Designing a minibinder for the iron-sulfur cluster assembly protein CyaY

Target, CyaY from Sutterellaceae: MTETEFLEASEALMQQVENAVDAAELDVECDRTGNVLTIEADSGEQIVINRHTPTQQMWLATRKGGLHFENSDGKWRNTRDGTTFESALQAALNFVCEEDVSFSLD

Starting binder and first template: QKKESKEELKKKIEELEKKIAEDFKTFLKLLKIFFKMVKKFGKSLKSPGNSIEDLLLEMKWIFFIFYNAETQFIEMISLAKELEKVLEELKKQQ

A model of the two together, with the target as the first chain:
Amino acid sequence: MTETEFLEASEALMQQVENAVDAAELDVECDRTGNVLTIEADSGEQIVINRHTPTQQMWLATRKGGLHFENSDGKWRNTRDGTTFESALQAALNFVCEEDVSFSLD
Amino acid sequence: QKKESKEELKKKIEELEKKIAEDFKTFLKLLKIFFKMVKKFGKSLKSPGNSIEDLLLEMKWIFFIFYNAETQFIEMISLAKELEKVLEELKKQQ
Repeated sequence: MTETEFLEASEALMQQVENAVDAAELDVECDRTGNVLTIEADSGEQIVINRHTPTQQMWLATRKGGLHFENSDGKWRNTRDGTTFESALQAALNFVCEEDVSFSLD
Repeated sequence: QKKESKEELKKKIEELEKKIAEDFKTFLKLLKIFFKMVKKFGKSLKSPGNSIEDLLLEMKWIFFIFYNAETQFIEMISLAKELEKVLEELKKQQ
């Protein structure tokens, strides 16, 4: 994947996340600064999503740990087990919001 | 022998400056998160009822954020070195 392709795909993903969180009307604050997108719940728990250009990965982290995702054929998958970014984000949102939340990356 | 025009070099400078600015903003944001988590960890150490396992997870989180900040800083330095080379080339073309 070229750097330009990575930057375009990662930008699209971060925009999808912002749009999905807003559309779901979750009780969280979403902030984009540089290559970092943070989602903060009232508890002070955060999801940190980071575009990591040197490795061409998207990173997702909470207090429970950090995950790395690579793009293959237009899909972002965990480098260790192949699970999708959407699945990991769902788990992260459930954790920081302390409840099962509904959202979609459509 | 590929020789870039003055216009091509100026565009490259602008692109590098934008990338460096984004990396700097990213670095600063990650540092803010790092210090916020360190402060929260200090409170967790004082609070009864936190398991050792929970404290270790907080430490892993802090180290992950610090590592992320470090890699952004290193990338920014690499881009700054590239910018310096492009500026030198532009000077040579007057």

Every structure here is computed, and every binding outcome is a prediction drawn from those structures rather than a measurement.

Does the binder bind the target better with E to H at position 22, in its first helix?

Prediction: No, worse. E22 only grazes the target's G34, N35 and R51. The candidate cannot be placed reliably on the target, so contacts do not explain the loss. The template stands.

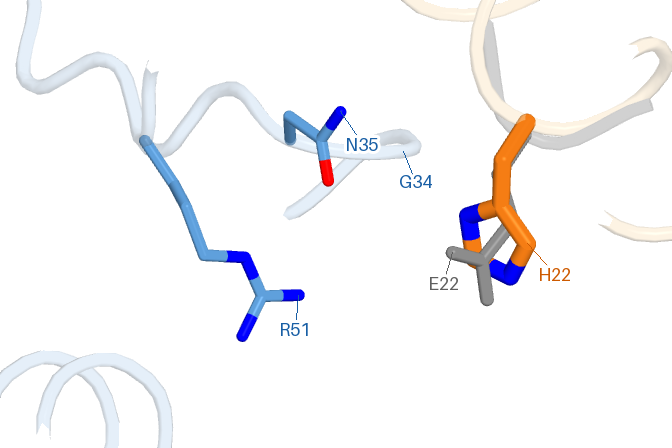
E to H at position 22 near target G34, N35 and R51, with the old side chain gray, the new one orange and the target's residues blue. The close-ups each come from a single predicted structure, whose polar contacts are dashed; a bond that most other predictions lack is treated as absent in the text.

What happens to affinity with K to Y at position 25, L to W at 30 and K to R at 40 in the first helix, plus N to I at 68 in the second?

Prediction: It falls sharply. In the template, K25 brushes target T33, L30 rests against target V36, K40 forms a salt bridge with target E45, and N68 hydrogen-bonds to target N50. The candidate has no trustworthy bound arrangement, and no single substitution can be blamed. None is kept.

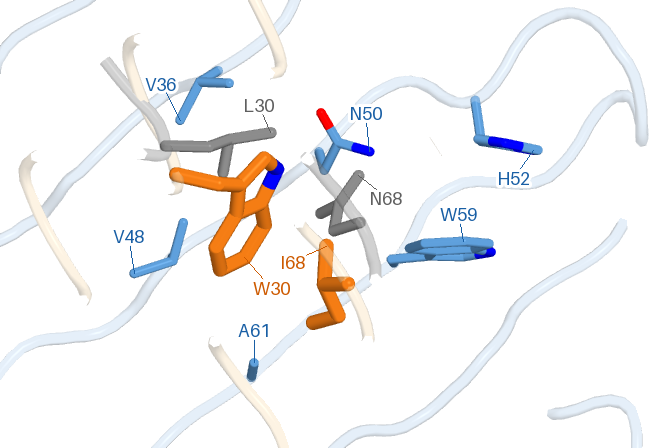
L to W at position 30 and N to I at 68, with target V36, V48, N50 and W59.

Which way does binding move with N to M at position 68?

Prediction: Upward, and this candidate becomes the template. N68 hydrogen-bonds to target N50 and lies against W59. M68 gives up the bond but nestles against target V48, N50 and W59, suggesting that a flexible, nonpolar chain suits this patch of strands. Elsewhere, binder Q72 gains a hydrogen bond to target N35, while binder L30 leaves target V36.

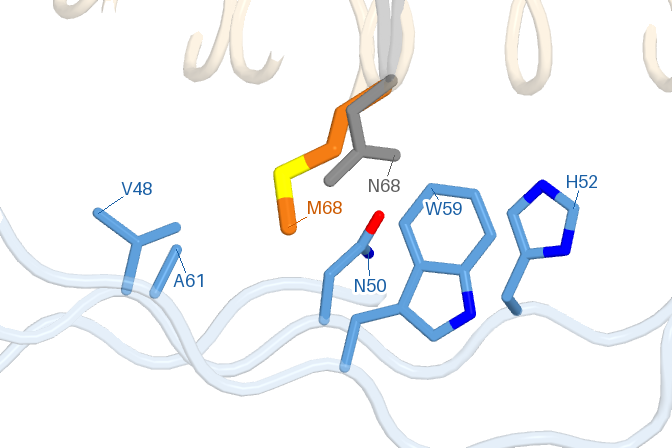
N to M at position 68, with target V48, N50 and W59.

Is binding better with L to E at position 57 and T to A at 71, both in the second helix?

Prediction: Yes, better, and both join the template. L57 hardly reaches the target's R63 and K64, whereas E57 lies along these positively charged loop residues and forms salt bridges with them. A71 trades threonine's hydrogen bond to target H52 for contact with target W59. Either substitution could account for the gain.

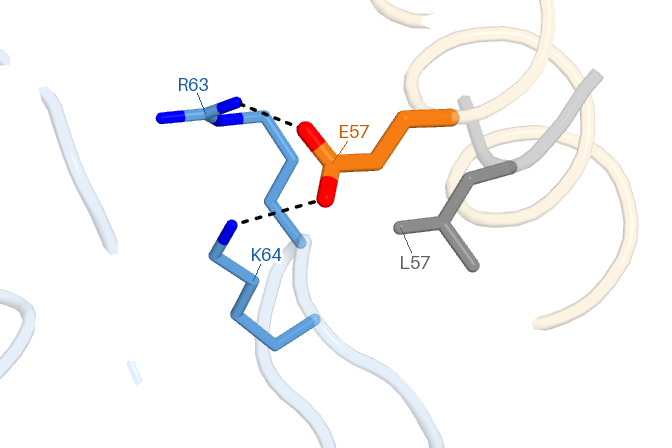
L to E at position 57, with target R63 and K64.

What does L to I at position 87, late in the second helix, do to affinity?

Prediction: It leaves it about the same. Neither side chain makes lasting contact with the target, so the exchange probably goes unfelt at the interface. L87 stays.

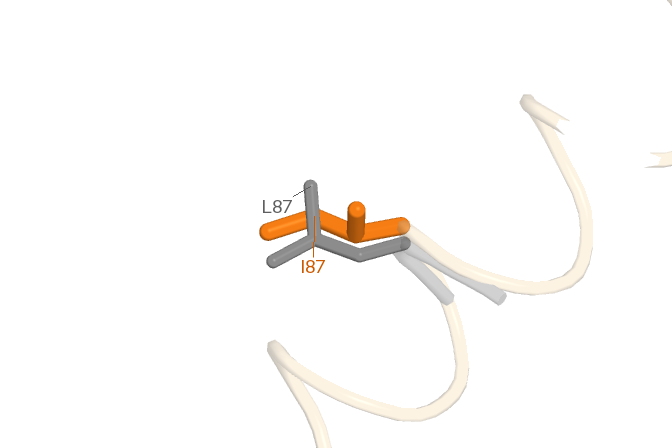
L to I at position 87, with no target residue close enough to draw.

In which direction, if any, does E to Q at position 57 shift binding?

Prediction: No real shift. The salt bridges to target R63 and K64 give way to hydrogen bonds from Q57 to their backbone. The negative charge therefore seems dispensable when another polar group can engage the loop. The template keeps E57.

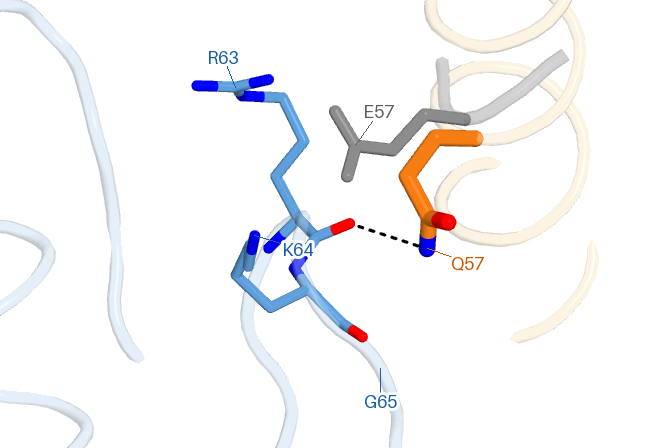
E to Q at position 57, with target R63, K64 and G65.

Does the binder do better with M to H at position 68?

Prediction: No, far worse. The histidine retains methionine's contact with target W59 but loses V48 and N50. Binder Q72 also loses its bond to target N35, although binder L30 returns to target V36. A rigid, polar ring probably cannot follow this surface as methionine does. M68 stays.

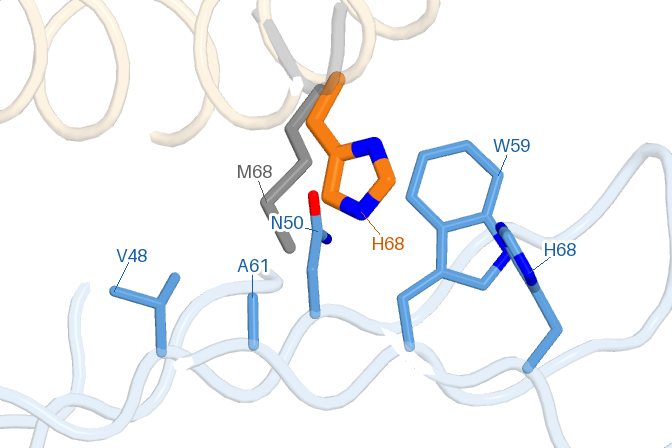
M to H at position 68, with target V48, N50 and W59.

How does K to F at position 40 affect affinity?

Prediction: It reduces it. K40 has no persistent target contact in the present template, and F40 finds none. Binder E57, however, loses its salt bridge to target R63 and its packing against K64. The harm may be indirect, though the contacts do not show how it arises. K40 stays.

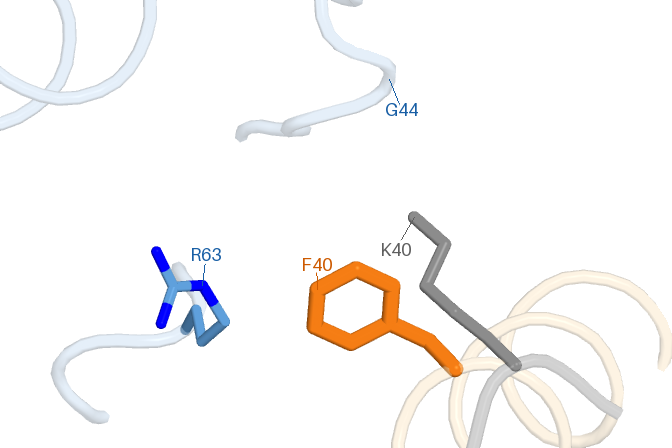
K to F at position 40, with target G44 and R63.

Which way does binding go with W to F at position 61, in the second helix?

Prediction: Upward, and F61 enters the template. Both rings sit against the target's V48, A61, T62 and R63. The smaller one may fit more comfortably, but the unchanged contacts leave the gain unexplained.

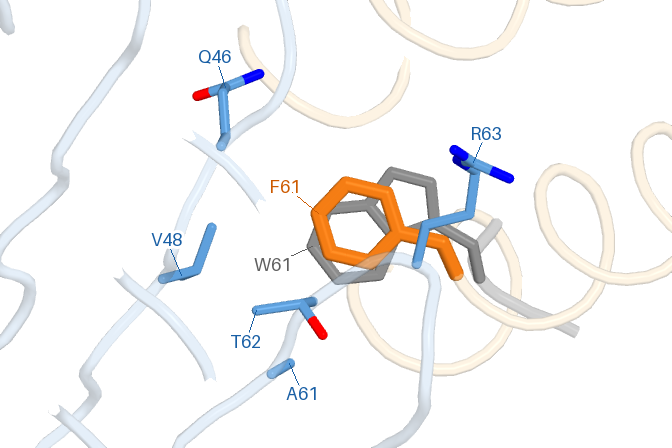
W to F at position 61, with target V48, A61, T62 and R63.

Is binding better with M to Q at position 68 and E to D at 75, further along the same helix?

Prediction: No, worse. Q68 hydrogen-bonds to target N50 and touches W59, much as the original asparagine does, but lacks methionine's contact with V48. D75 rests on target P54 just as E75 does. Lost nonpolar packing at 68 is a plausible cause, though the pair is not separated. Neither is kept.

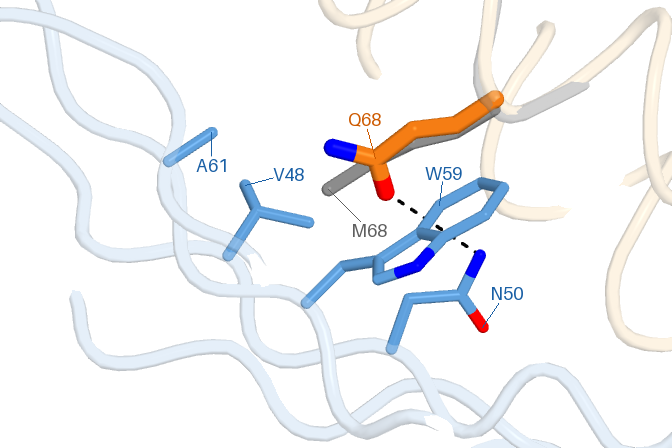
M to Q at position 68, with target V48, N50, W59 and A61.

What does E to A at position 22 do to affinity?

Prediction: It leaves it about the same. In this template E22 forms a salt bridge with target R51, while A22 merely skims target G34 and N35. The bridge appears to add little, perhaps because water competes for both charges. E22 stays.

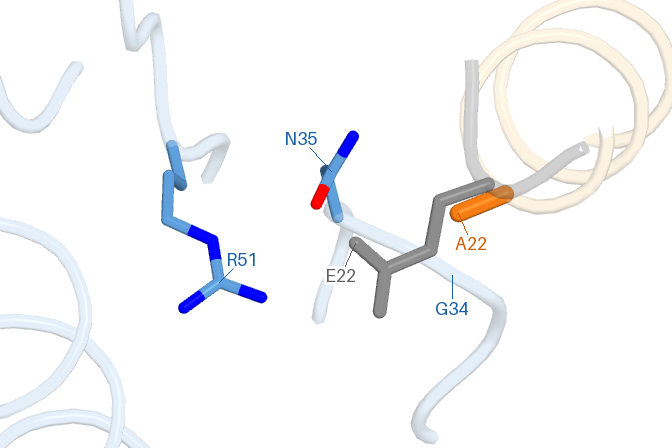
E to A at position 22, with target G34, N35 and R51.

Where does binding head with K to Q at position 19, D to N at 23, K to L at 25 and T to G at 26, all in the first helix?

Prediction: Upward, and the whole set joins the template. Q19 gives up lysine's salt bridge to target E3. N23 and G26 lose their predecessors' hydrogen bonds to target N35, and G26 also sheds threonine's packing against target N35 and V36. L25 settles against target T33, which K25 only brushes.

Elsewhere, binder E22 gains a backbone-to-backbone hydrogen bond with target N35, though it also nears the like-charged target E11. Binder L30 regains target V36, and binder F61 leaves target V48. Removing the side chain at 26 may let the helix approach the target's loop more closely, but no substitution can be credited alone.

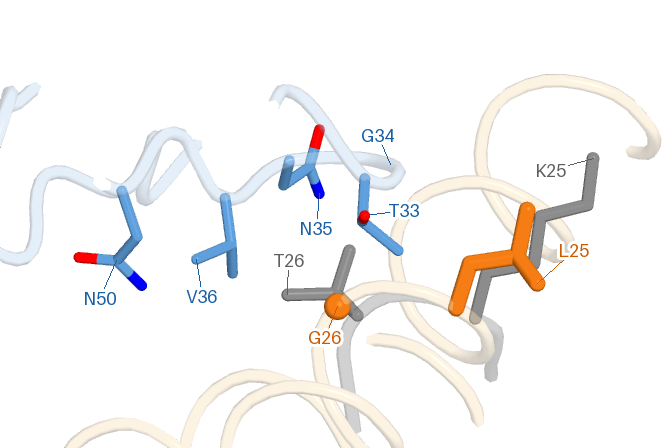
T to G at position 26 and K to L at 25, with target T33, G34, N35 and V36.

Does the binder hold the target better with D to E at position 54, early in the second helix?

Prediction: No, about the same. D54 is just within reach of target R63, and E54 makes no consistent contact, so little seems to be at stake. D54 stays.

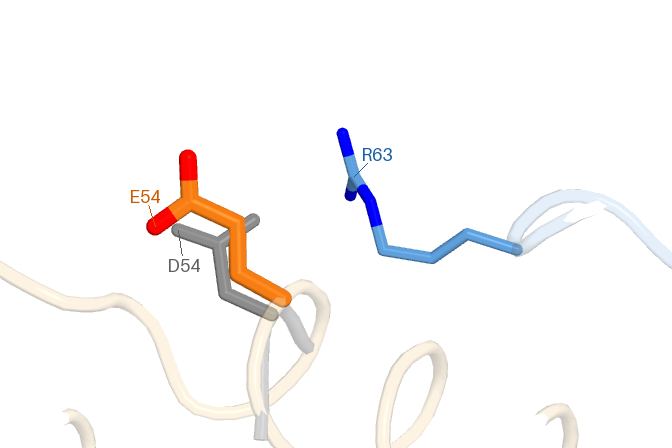
D to E at position 54, with target R63.

What does E to A at position 22 do to affinity in the present template?

Prediction: It changes little. A22 keeps the packing against target G34 and the backbone bond to N35, neither of which needs a long side chain. It loses both the salt bridge to target R51 and the repulsion from target E11, which may offset each other. E22 stays.

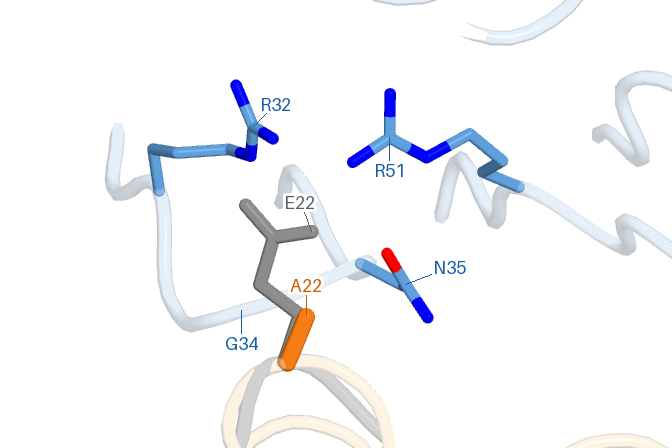
E to A at position 22, with target R32, G34, N35 and R51.

In which direction, if any, does V to T at position 86, late in the second helix, move binding?

Prediction: No appreciable movement. Neither residue keeps in touch with the target. Binder K40 regains a salt bridge to target E45, without evident benefit. V86 stays.

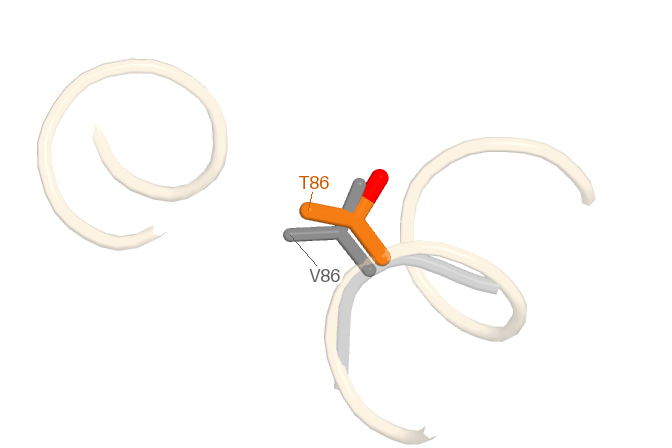
V to T at position 86, with no target residue close enough to draw.

Is binding better with K to T at position 29 and I to E at 33 in the first helix, plus Y to K at 67 and Q to T at 72 in the second?

Prediction: No, worse. T29 loses lysine's salt bridge to target D31 and its packing on T33. K67 scarcely meets target W59, against which the tyrosine rests. T72 lacks glutamine's hydrogen bonds to target N35 and the R51 backbone, and binder F64 slips off target A61 and H68. E33 does hydrogen-bond to target Q46, which I33 only grazes, but the losses together seem to outweigh such gains. None is kept.

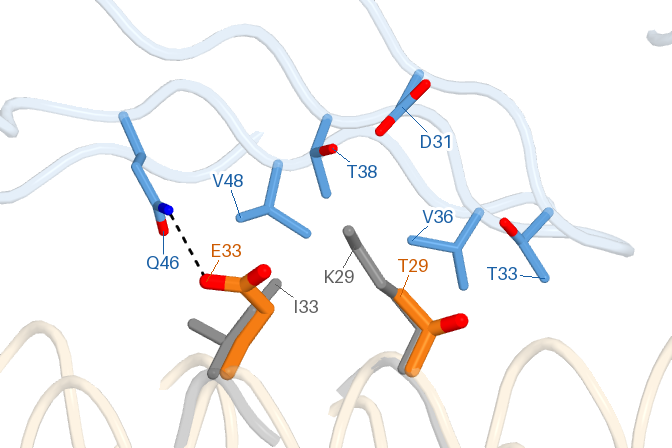
K to T at position 29 and I to E at 33, with target D31, T33, V36, T38 and Q46.

The best design overall is the last template, carrying Q19, N23, L25, G26, E57, F61, M68 and A71. It is predicted to bind far better than the start, with a confidently modelled interface.

Final binder: QKKESKEELKKKIEELEKQIAENFLGFLKLLKIFFKMVKKFGKSLKSPGNSIEDLLEEMKFIFFIFYMAEAQFIEMISLAKELEKVLEELKKQQ

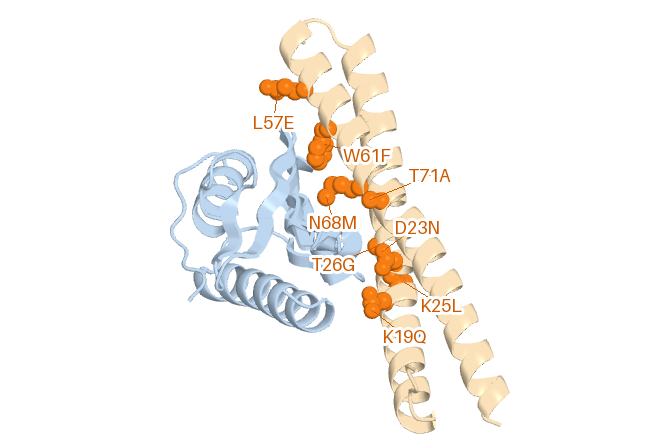
The final complex, with the target pale blue, the binder pale orange and the side chains that differ from the start as orange spheres.

The predictions favor a second helix that covers the target's V48, W59 and A61 with largely nonpolar side chains. The clearest preferences are flexible methionine at binder position 68 and phenylalanine over tryptophan at 61. Binder F64, I65, Y67 and A71 complete this surface, though none is tested alone. At its edges, either E or Q at binder 57 suits the target's R63 and K64 loop, and binder Q72 bonds to target N35.

On the first helix, the favored design has L25 and L30 against target T33 and V36, tiny G26 beside the target's loop, and K29 and K36 paired with target D31 and E40. Binder position 22 accepts E or A, and conservative changes at 54, 86 and 87 matter little. The predictions argue against histidine at 22 or 68, phenylalanine at 40, and probably trading nonpolar packing at 68 for a hydrogen bond.